The target is an arrestin-like N-terminal domain-containing protein from an Anaerolineae bacterium, possibly just one domain of it. The site is a patch of beta strands with an adjoining loop, mixing charged, polar and hydrophobic side chains.

Target sequence: MATEFDILIHGGYDDLGVKYFRPGETIQGNVTVIPDKDLNCRHLYIRLLWHTEGRGTRYLDKVEEMDVYQGNLQQGMPRTFDYAFTLPRDPWSHEGHYISVVWKIQAQIDLSWSKDPTGEKVFVLTPRVESGSNTFA

The binder is a 119-residue nanobody, which starts as: QVQLQESGGGLVQAGGSLRLSCAASGTTVSSLPIGWYRQAPGKQREWVAGILISGRLLYADFVKGRFTISRDNAKNTVFLQMNSLKPEDTAVYYCNRIFTGPDDEGMPWGKGTQVTVSS

Co-folded model of the target and the binder:
Amino acid sequence: MATEFDILIHGGYDDLGVKYFRPGETIQGNVTVIPDKDLNCRHLYIRLLWHTEGRGTRYLDKVEEMDVYQGNLQQGMPRTFDYAFTLPRDPWSHEGHYISVVWKIQAQIDLSWSKDPTGEKVFVLTPRVESGSNTFA
Amino acid sequence: QVQLQESGGGLVQAGGSLRLSCAASGTTVSSLPIGWYRQAPGKQREWVAGILISGRLLYADFVKGRFTISRDNAKNTVFLQMNSLKPEDTAVYYCNRIFTGPDDEGMPWGKGTQVTVSS
């Protein structure tokens, strides 16, 4: 068994279950943590991240980080934490021949003596959200 | 302002069933992660079941398949169907937003709804 993370992203343009946001928008939502056992959490981080995939050295950038909880997490008892981040201008999400850029929300429980449980949810950051090109003033 | 109100409790014999309601006002029930909690006399309040905004259902181990949580958006209500009730299920049942930390009280607790299971 493993600690579970339910990462919910509010808003944005939803296409086939994937969320799209434009630069400068706020991405917000919540993370629910369901511990599989009692944990002594030093930090519970919620992060705005992107990383590269493909040929060459993998790069990861922690754009923003919230430390939302310190203390005991009881087996089976869910806890829900809100997050909100302002999205930067760049880099944009990209699927390239040699390199791709992947954006995500990450949750991680920092533990002293064992592997840190981690969950992630991918989203798309792009200035070209077709349904978002409406005439809103 | 957001409020949650419990109802549906009562007196039943062991093995019976009850359906509890958690009616939301001031918000839509689907916009909150909602949990059921219970407290018997002289005991600490304990978590029973929850439904996340995503619709995912969660249950405490002691439920053992006897309770089912559901959400009805048209009625703006979360239900807790309790089957195969036992005397040890006797408690006041409360609903609230699922808590963030050990000191988080969520929304103010309602009066709850009494469930009494006779042997």
């Amino acid at each position: 068994m493993a600690t579970e993370f339910d990462i919910l992203i509010h808003g944005g343009y939803d296409d086939l279950g994937v969320k799209y946001f434009r630069p400068g928008e706020t991405i917000q939502g919540n993370v629910t943590v369901i511990p599989d056992k009692d944990l002594n959490c030093r930090h519970l981080y919620i992060r705005l991240l992107w990383h590269t995939e493909g040929r060459g050295t993998r790069y990861l950038d922690k754009v923003e980080e919230m430390d939302v909880y310190q203390g005991n997490l009881q087996q089976g008892m869910p806890r829900t934490f809100d997050y909100a981040f302002t999205l930067p201008r760049d880099p944009w999400s990209h699927e390239g021949h040699y390199i791709s850029v992947v954006w995500k929300i990450q949750a991680q429980i920092d533990l002293s003596w064992s592997k840190d449980p981690t969950g992630e949810k991918v989203f798309v950051l792009t200035p070209r959200v077709e349904s978002g090109s409406n005439t809103f003033a | 302002q957001v409020q949650l109100q419990e109802s549906g409790g009562g007196l039943v014999q062991a093995g019976g069933s009850l359906r509890l309601s958690c009616a939301a006002s001031g918000t839509t029930v689907s916009s909150l992660p909602i949990g059921w909690y219970r407290q018997a006399p002289g005991k600490q309040r304990e978590w029973v079941a929850g439904i996340l905004i995503s619709g995912r259902l969660l249950y405490a181990d002691f439920v053992k398949g006897r309770f089912t949580i559901s959400r009805d958006n048209a009625k703006n209500t979360v239900f807790l169907q309790m089957n195969s009730l036992k005397p040890e299920d006797t408690a006041v049942y409360y609903c609230n937003r699922i808590f963030t930390g050990p000191d988080d009280e969520g929304m103010p607790w309602g009066k709850g709804t009494q469930v009494t299971v006779s042997s």

Numbering runs sequentially along each chain, without an antibody scheme. Every structure and every effect on binding here comes from computation, not experiment. Each step mutates the working design, the best so far, and only improvements carry forward.

## Step 1: I98→Y + F99→H

Both positions lie in CDR3, the nanobody's third binding loop. The starting design has no reliable placement on the target, so its contacts are unknown. There is reason to expect that I98→Y + F99→H makes binding weaker. Neither new ring can be blamed individually.

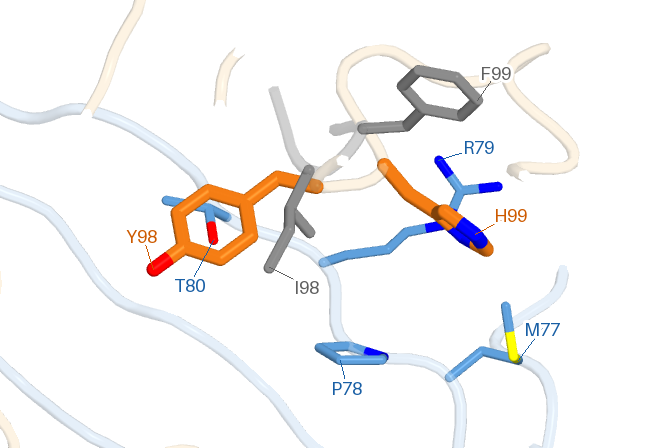
I98→Y + F99→H near target M77, P78, R79 and T80, with old side chains gray, new ones orange and target residues blue. Dashes in these pictures mark polar contacts in a single prediction; the text counts only contacts that most of the models share.

## Step 2: G101→T

G101→T, applied to CDR3, yields a looser predicted binder. Glycine allows backbone shapes that threonine resists, which may matter here, though there is no dependable structure to check.

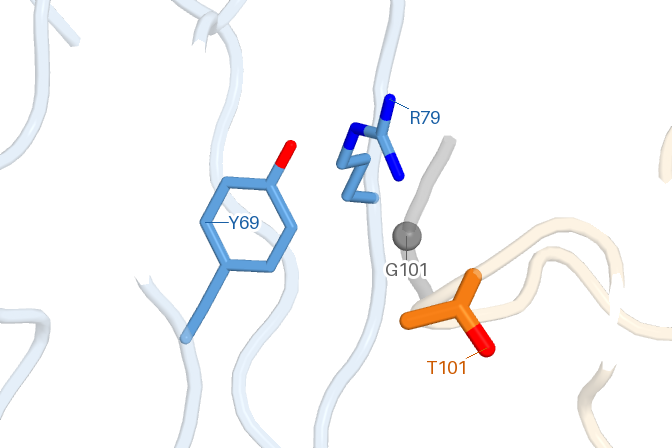
G101→T beside target Y69 and R79.

## Step 3: R56→L + F99→W

This pair removes a positive charge from CDR2 and enlarges a CDR3 ring. The thing to know about it is that it weakens the modelled interaction. Either mutation could be responsible.

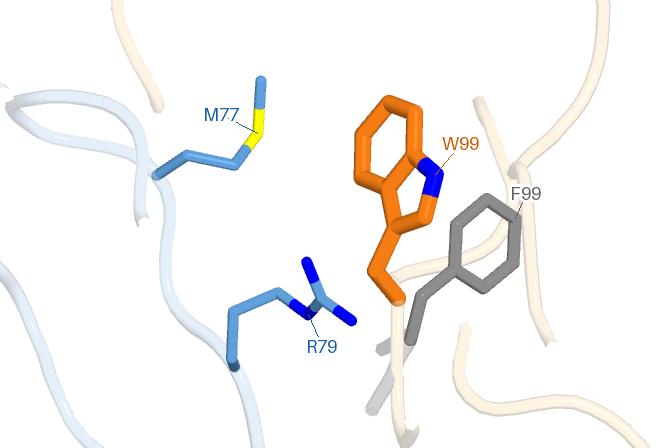
F99→W with target M77 and R79.

## Step 4: P33→V + T100→L

Branched hydrophobic side chains replace a CDR1 proline and a CDR3 threonine. We can expect the pair to make binding weaker. The placement is still uncertain, so contacts offer no explanation.

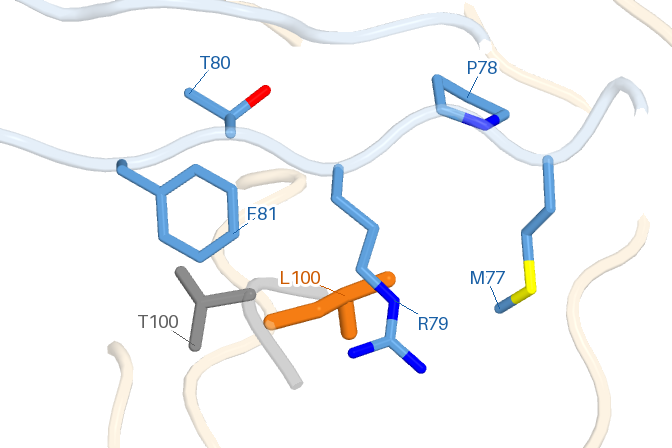
T100→L alongside target residues M77 through F81.

## Step 5: I98→L

On its own in CDR3, I98→L yields a binder predicted to hold more loosely. The two residues are the same size, but isoleucine branches at the beta carbon, next to the backbone, so shape may be what counts.

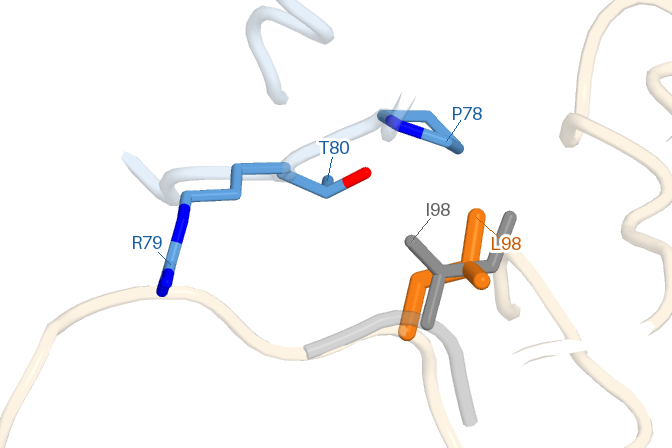
I98→L near target P78, R79 and T80.

## Step 6: P33→D

P33→D puts a negative charge in CDR1, and the thing to know is that it weakens the computed interaction. The charge may be unwelcome, but no trustworthy contacts confirm that.

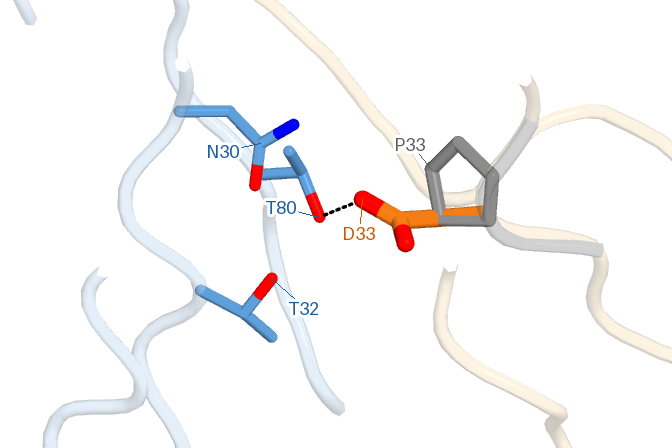
P33→D with target N30, T32 and T80.

## Step 7: L52→H + P102→G

CDR2 gains a polar ring while CDR3 loses a rigid proline. There is reason to expect binding that is neither stronger nor weaker. The variant has no clear placement either, and the start remains the working design.

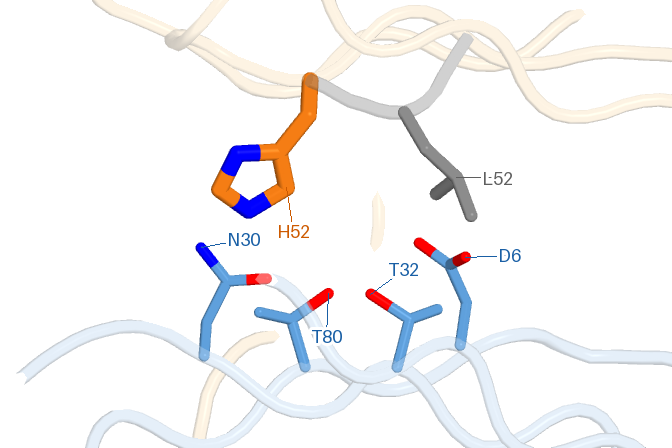
L52→H near target D6, N30, T32 and T80.

## Step 8: F99→E

Trading this CDR3 ring for an acid yields a binder predicted to be about equivalent to the working design. The phenylalanine apparently contributes little.

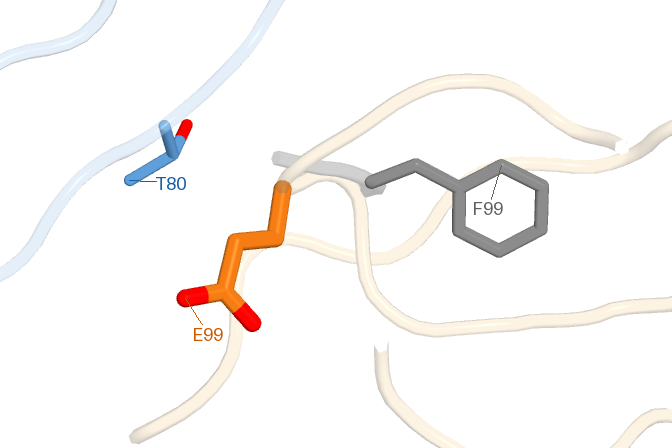
F99→E beside target T80.

## Step 9: F99→I

The same ring now gives way to a smaller, beta-branched side chain. The thing to know about F99→I is that it strengthens the predicted interaction, and it joins the working design.

The nanobody now has a credible placement, with I99 resting against target M77 and forming a backbone-to-backbone hydrogen bond with target T80. Beta-branched residues favor an extended backbone, which may help CDR3 pair with the target strand.

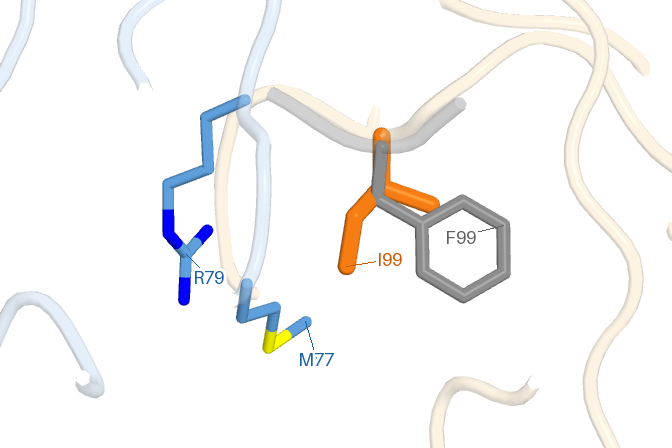
F99→I with target M77 and R79.

## Step 10: I99→T

Threonine keeps the branching of I99, which touches target M77 and T80, but adds a hydroxyl. Binding can be expected to stay about the same, so I99 remains. T99 only grazes target T80, while binder P102 picks up the contact with target M77, perhaps compensating.

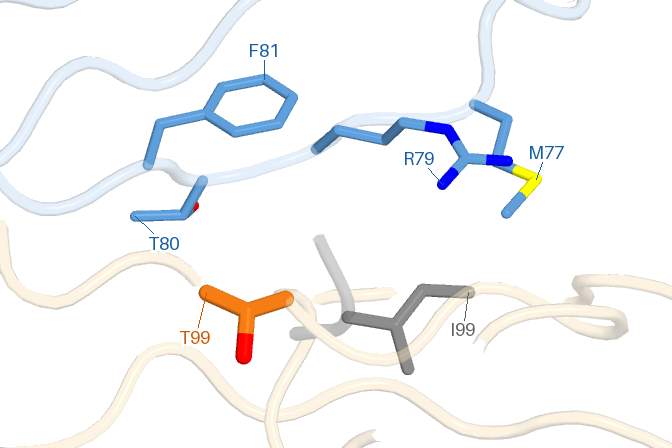
I99→T near target M77, R79, T80 and F81.

## Step 11: L52→Y

In CDR2, L52 lies against target D6 and T32. L52→Y yields a far looser binder in the prediction, and the placement becomes unreliable. Tyrosine's ring may be too bulky for this arrangement.

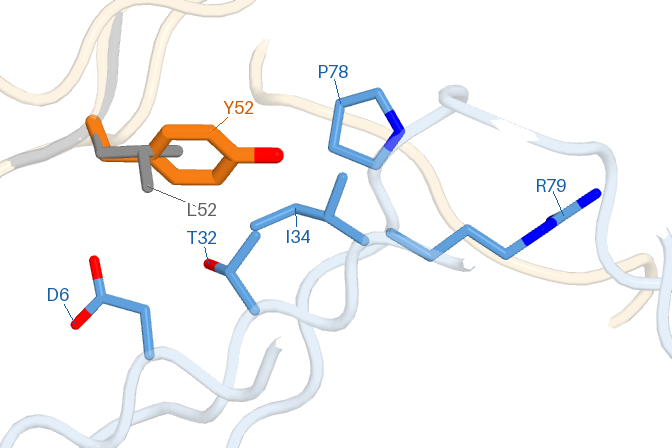
L52→Y, overlaid on the earlier design's pose, with target D6, T32, I34, P78 and R79.

## Step 12: L52→S

The leucine touching target D6 and T32 now becomes a small polar residue. What matters about L52→S is that it greatly weakens the modelled interaction. No convincing placement survives, suggesting that this arrangement needs a medium-sized hydrophobic side chain. Histidine was tolerated in step 7, but alongside another mutation and with no defined interface to lose.

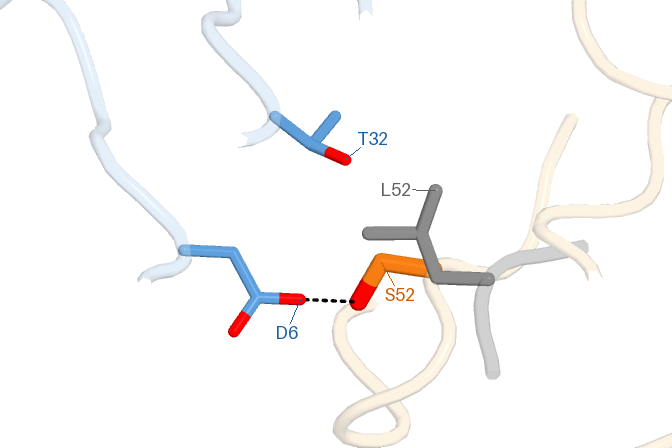
L52→S beside target D6 and T32.

## Step 13: R97→Y

At the base of CDR3, R97 forms a salt bridge with target D82. There is reason to expect that R97→Y makes binding much weaker. The nanobody can no longer be placed with confidence. Losing the charge pair may contribute, as may fitting a rigid ring where a flexible chain was.

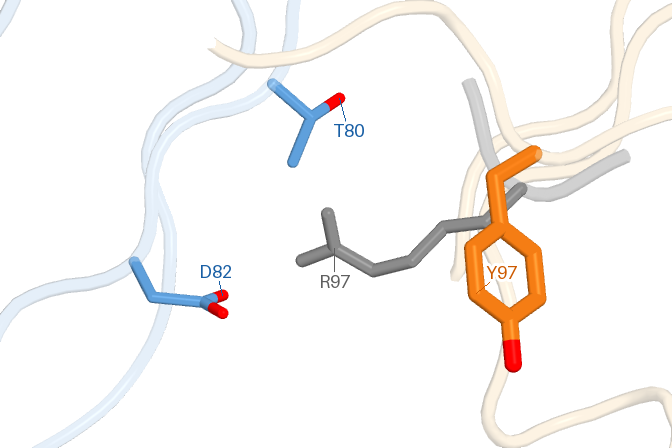
R97→Y with target T80 and D82.

## Step 14: L58→Y

L58 in CDR2 nestles against target I34 and P78. L58→Y, applied here, yields a much looser predicted binder with no settled position. That hydrophobic patch probably suits a compact leucine better than a long ring with a polar tip.

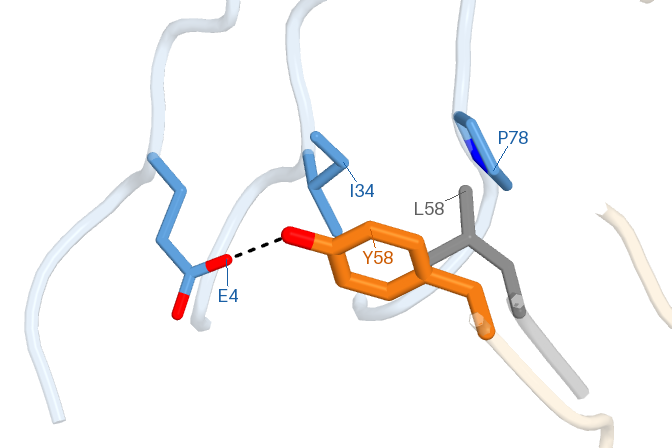
L58→Y near target E4, I34 and P78.

## Step 15: P102→G

P102 in CDR3 leans on target Y69. The thing to know about P102→G is that it leaves the computed interaction essentially alone, so proline stays. Glycine merely brushes target Y69 and R79, suggesting that the original contact adds little.

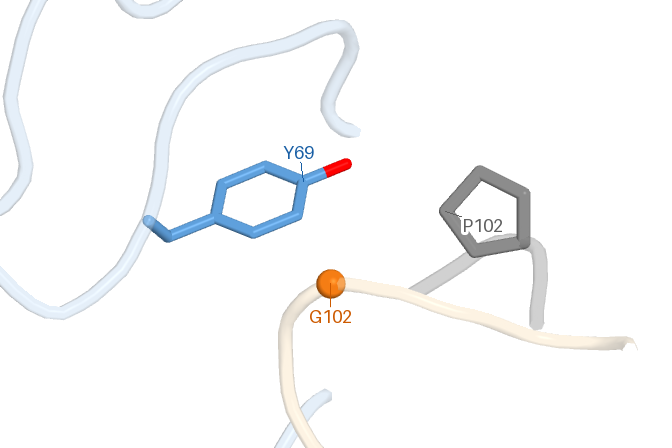
P102→G beside target Y69, with the old binder overlaid on the new pose.

## Step 16: I98→T + I99→T

In CDR3, I98 sits against target P78, R79 and T80, while I99 touches target M77 and bonds to the T80 backbone. There is reason to expect that the two threonines make binding stronger, and both are kept.

T98 still touches target P78, takes over the backbone pairing with target T80 and adds another hydrogen bond to it. T99 rests on that same residue. Elsewhere, binder L52 trades target D6 for P78, binder P102 meets target M77, and binder R97 loses its salt bridge, which is evidently dispensable here.

Since I99→T alone changed little, the gain likely depends on T98, at least with T99 beside it. Threonine preserves beta branching while offering a hydroxyl to a polar neighbor.

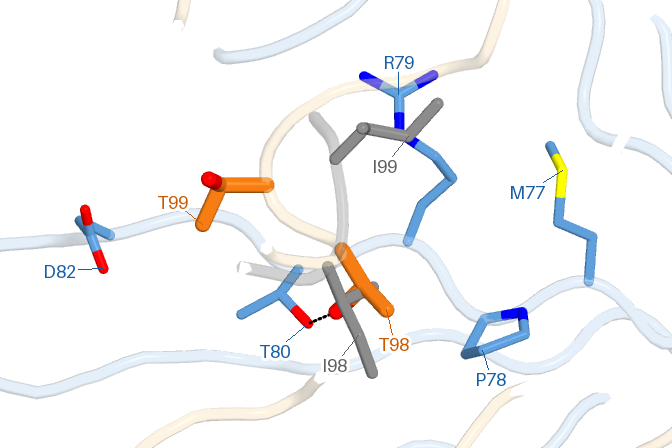
I98→T + I99→T with target M77, P78, R79, T80 and D82.

## Step 17: P33→N

P33 in CDR1 lies against target T80. P33→N yields a tighter predicted binder and enters the working design.

N33 hydrogen-bonds to target T32 and T80, while binder L52 loses contact with T32. A neutral amide can both donate and accept hydrogen bonds, which plausibly suits these threonines. Aspartate's side chain only accepts and valine's does neither, although both were tried on the starting design, valine with a second mutation.

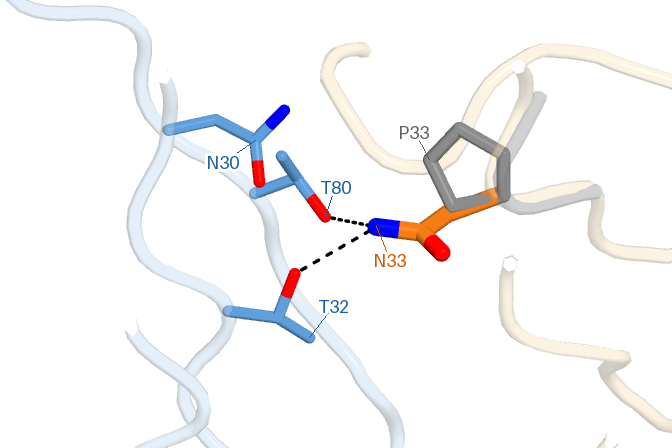
P33→N near target N30, T32 and T80.

## Step 18: T98→L + T99→P

Binder T98 touches target P78 and hydrogen-bonds to target T80, which binder T99 also contacts. The thing to know about T98→L + T99→P is that it sharply weakens the predicted interaction. The placement is uncertain again. Leucine removes a hydroxyl and proline may distort the backbone pairing, but their effects cannot be separated.

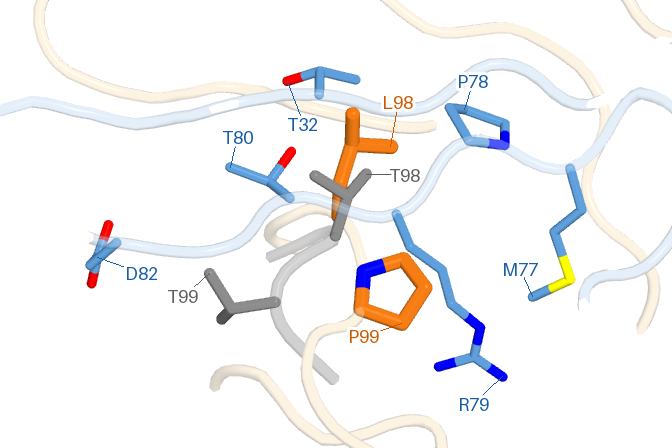
T98→L + T99→P with target T32, M77 through T80, and D82.

## What this target wants

The best design comes from step 17 and carries P33→N + I98→T + F99→T relative to the start. It is predicted to bind far better, with moderate confidence in the modelled interface.

Final sequence: QVQLQESGGGLVQAGGSLRLSCAASGTTVSSLNIGWYRQAPGKQREWVAGILISGRLLYADFVKGRFTISRDNAKNTVFLQMNSLKPEDTAVYYCNRTTTGPDDEGMPWGKGTQVTVSS

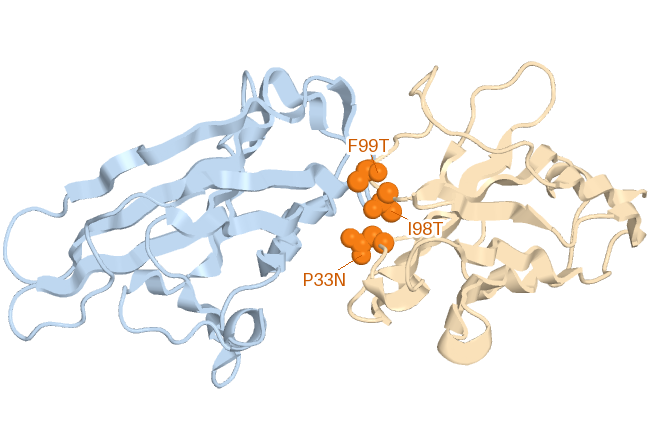
The final complex, with the target pale blue, the binder pale orange and side chains that differ from the start as orange spheres.

The predictions favor a polar center built around target T80. That means a neutral amide at binder position 33, reaching target T32 as well, and compact beta-branched residues at binder positions 98 and 99, with threonine at 98 supplying hydrogen bonds.

Beside that center, they favor hydrophobic cover for target P78. Binder L52 and L58 both rest on it, L58 also touches target I34, and framework W47 spans target G76, M77 and P78. Further out, binder I53 and P102 meet target L8 and M77, while binder R56 and D104 form salt bridges with target E4 and R79, respectively. The roles of W47, I53, R56 and D104 rest on the model alone, as none was mutated individually.

On the binder, the predictions argue against tyrosine at 52, 58 or 97, serine at 52, aspartate at 33, leucine at 98 and threonine at 101. Aromatic replacements at 98 and 99, and proline at 99, also look unpromising, though that evidence comes from paired mutations.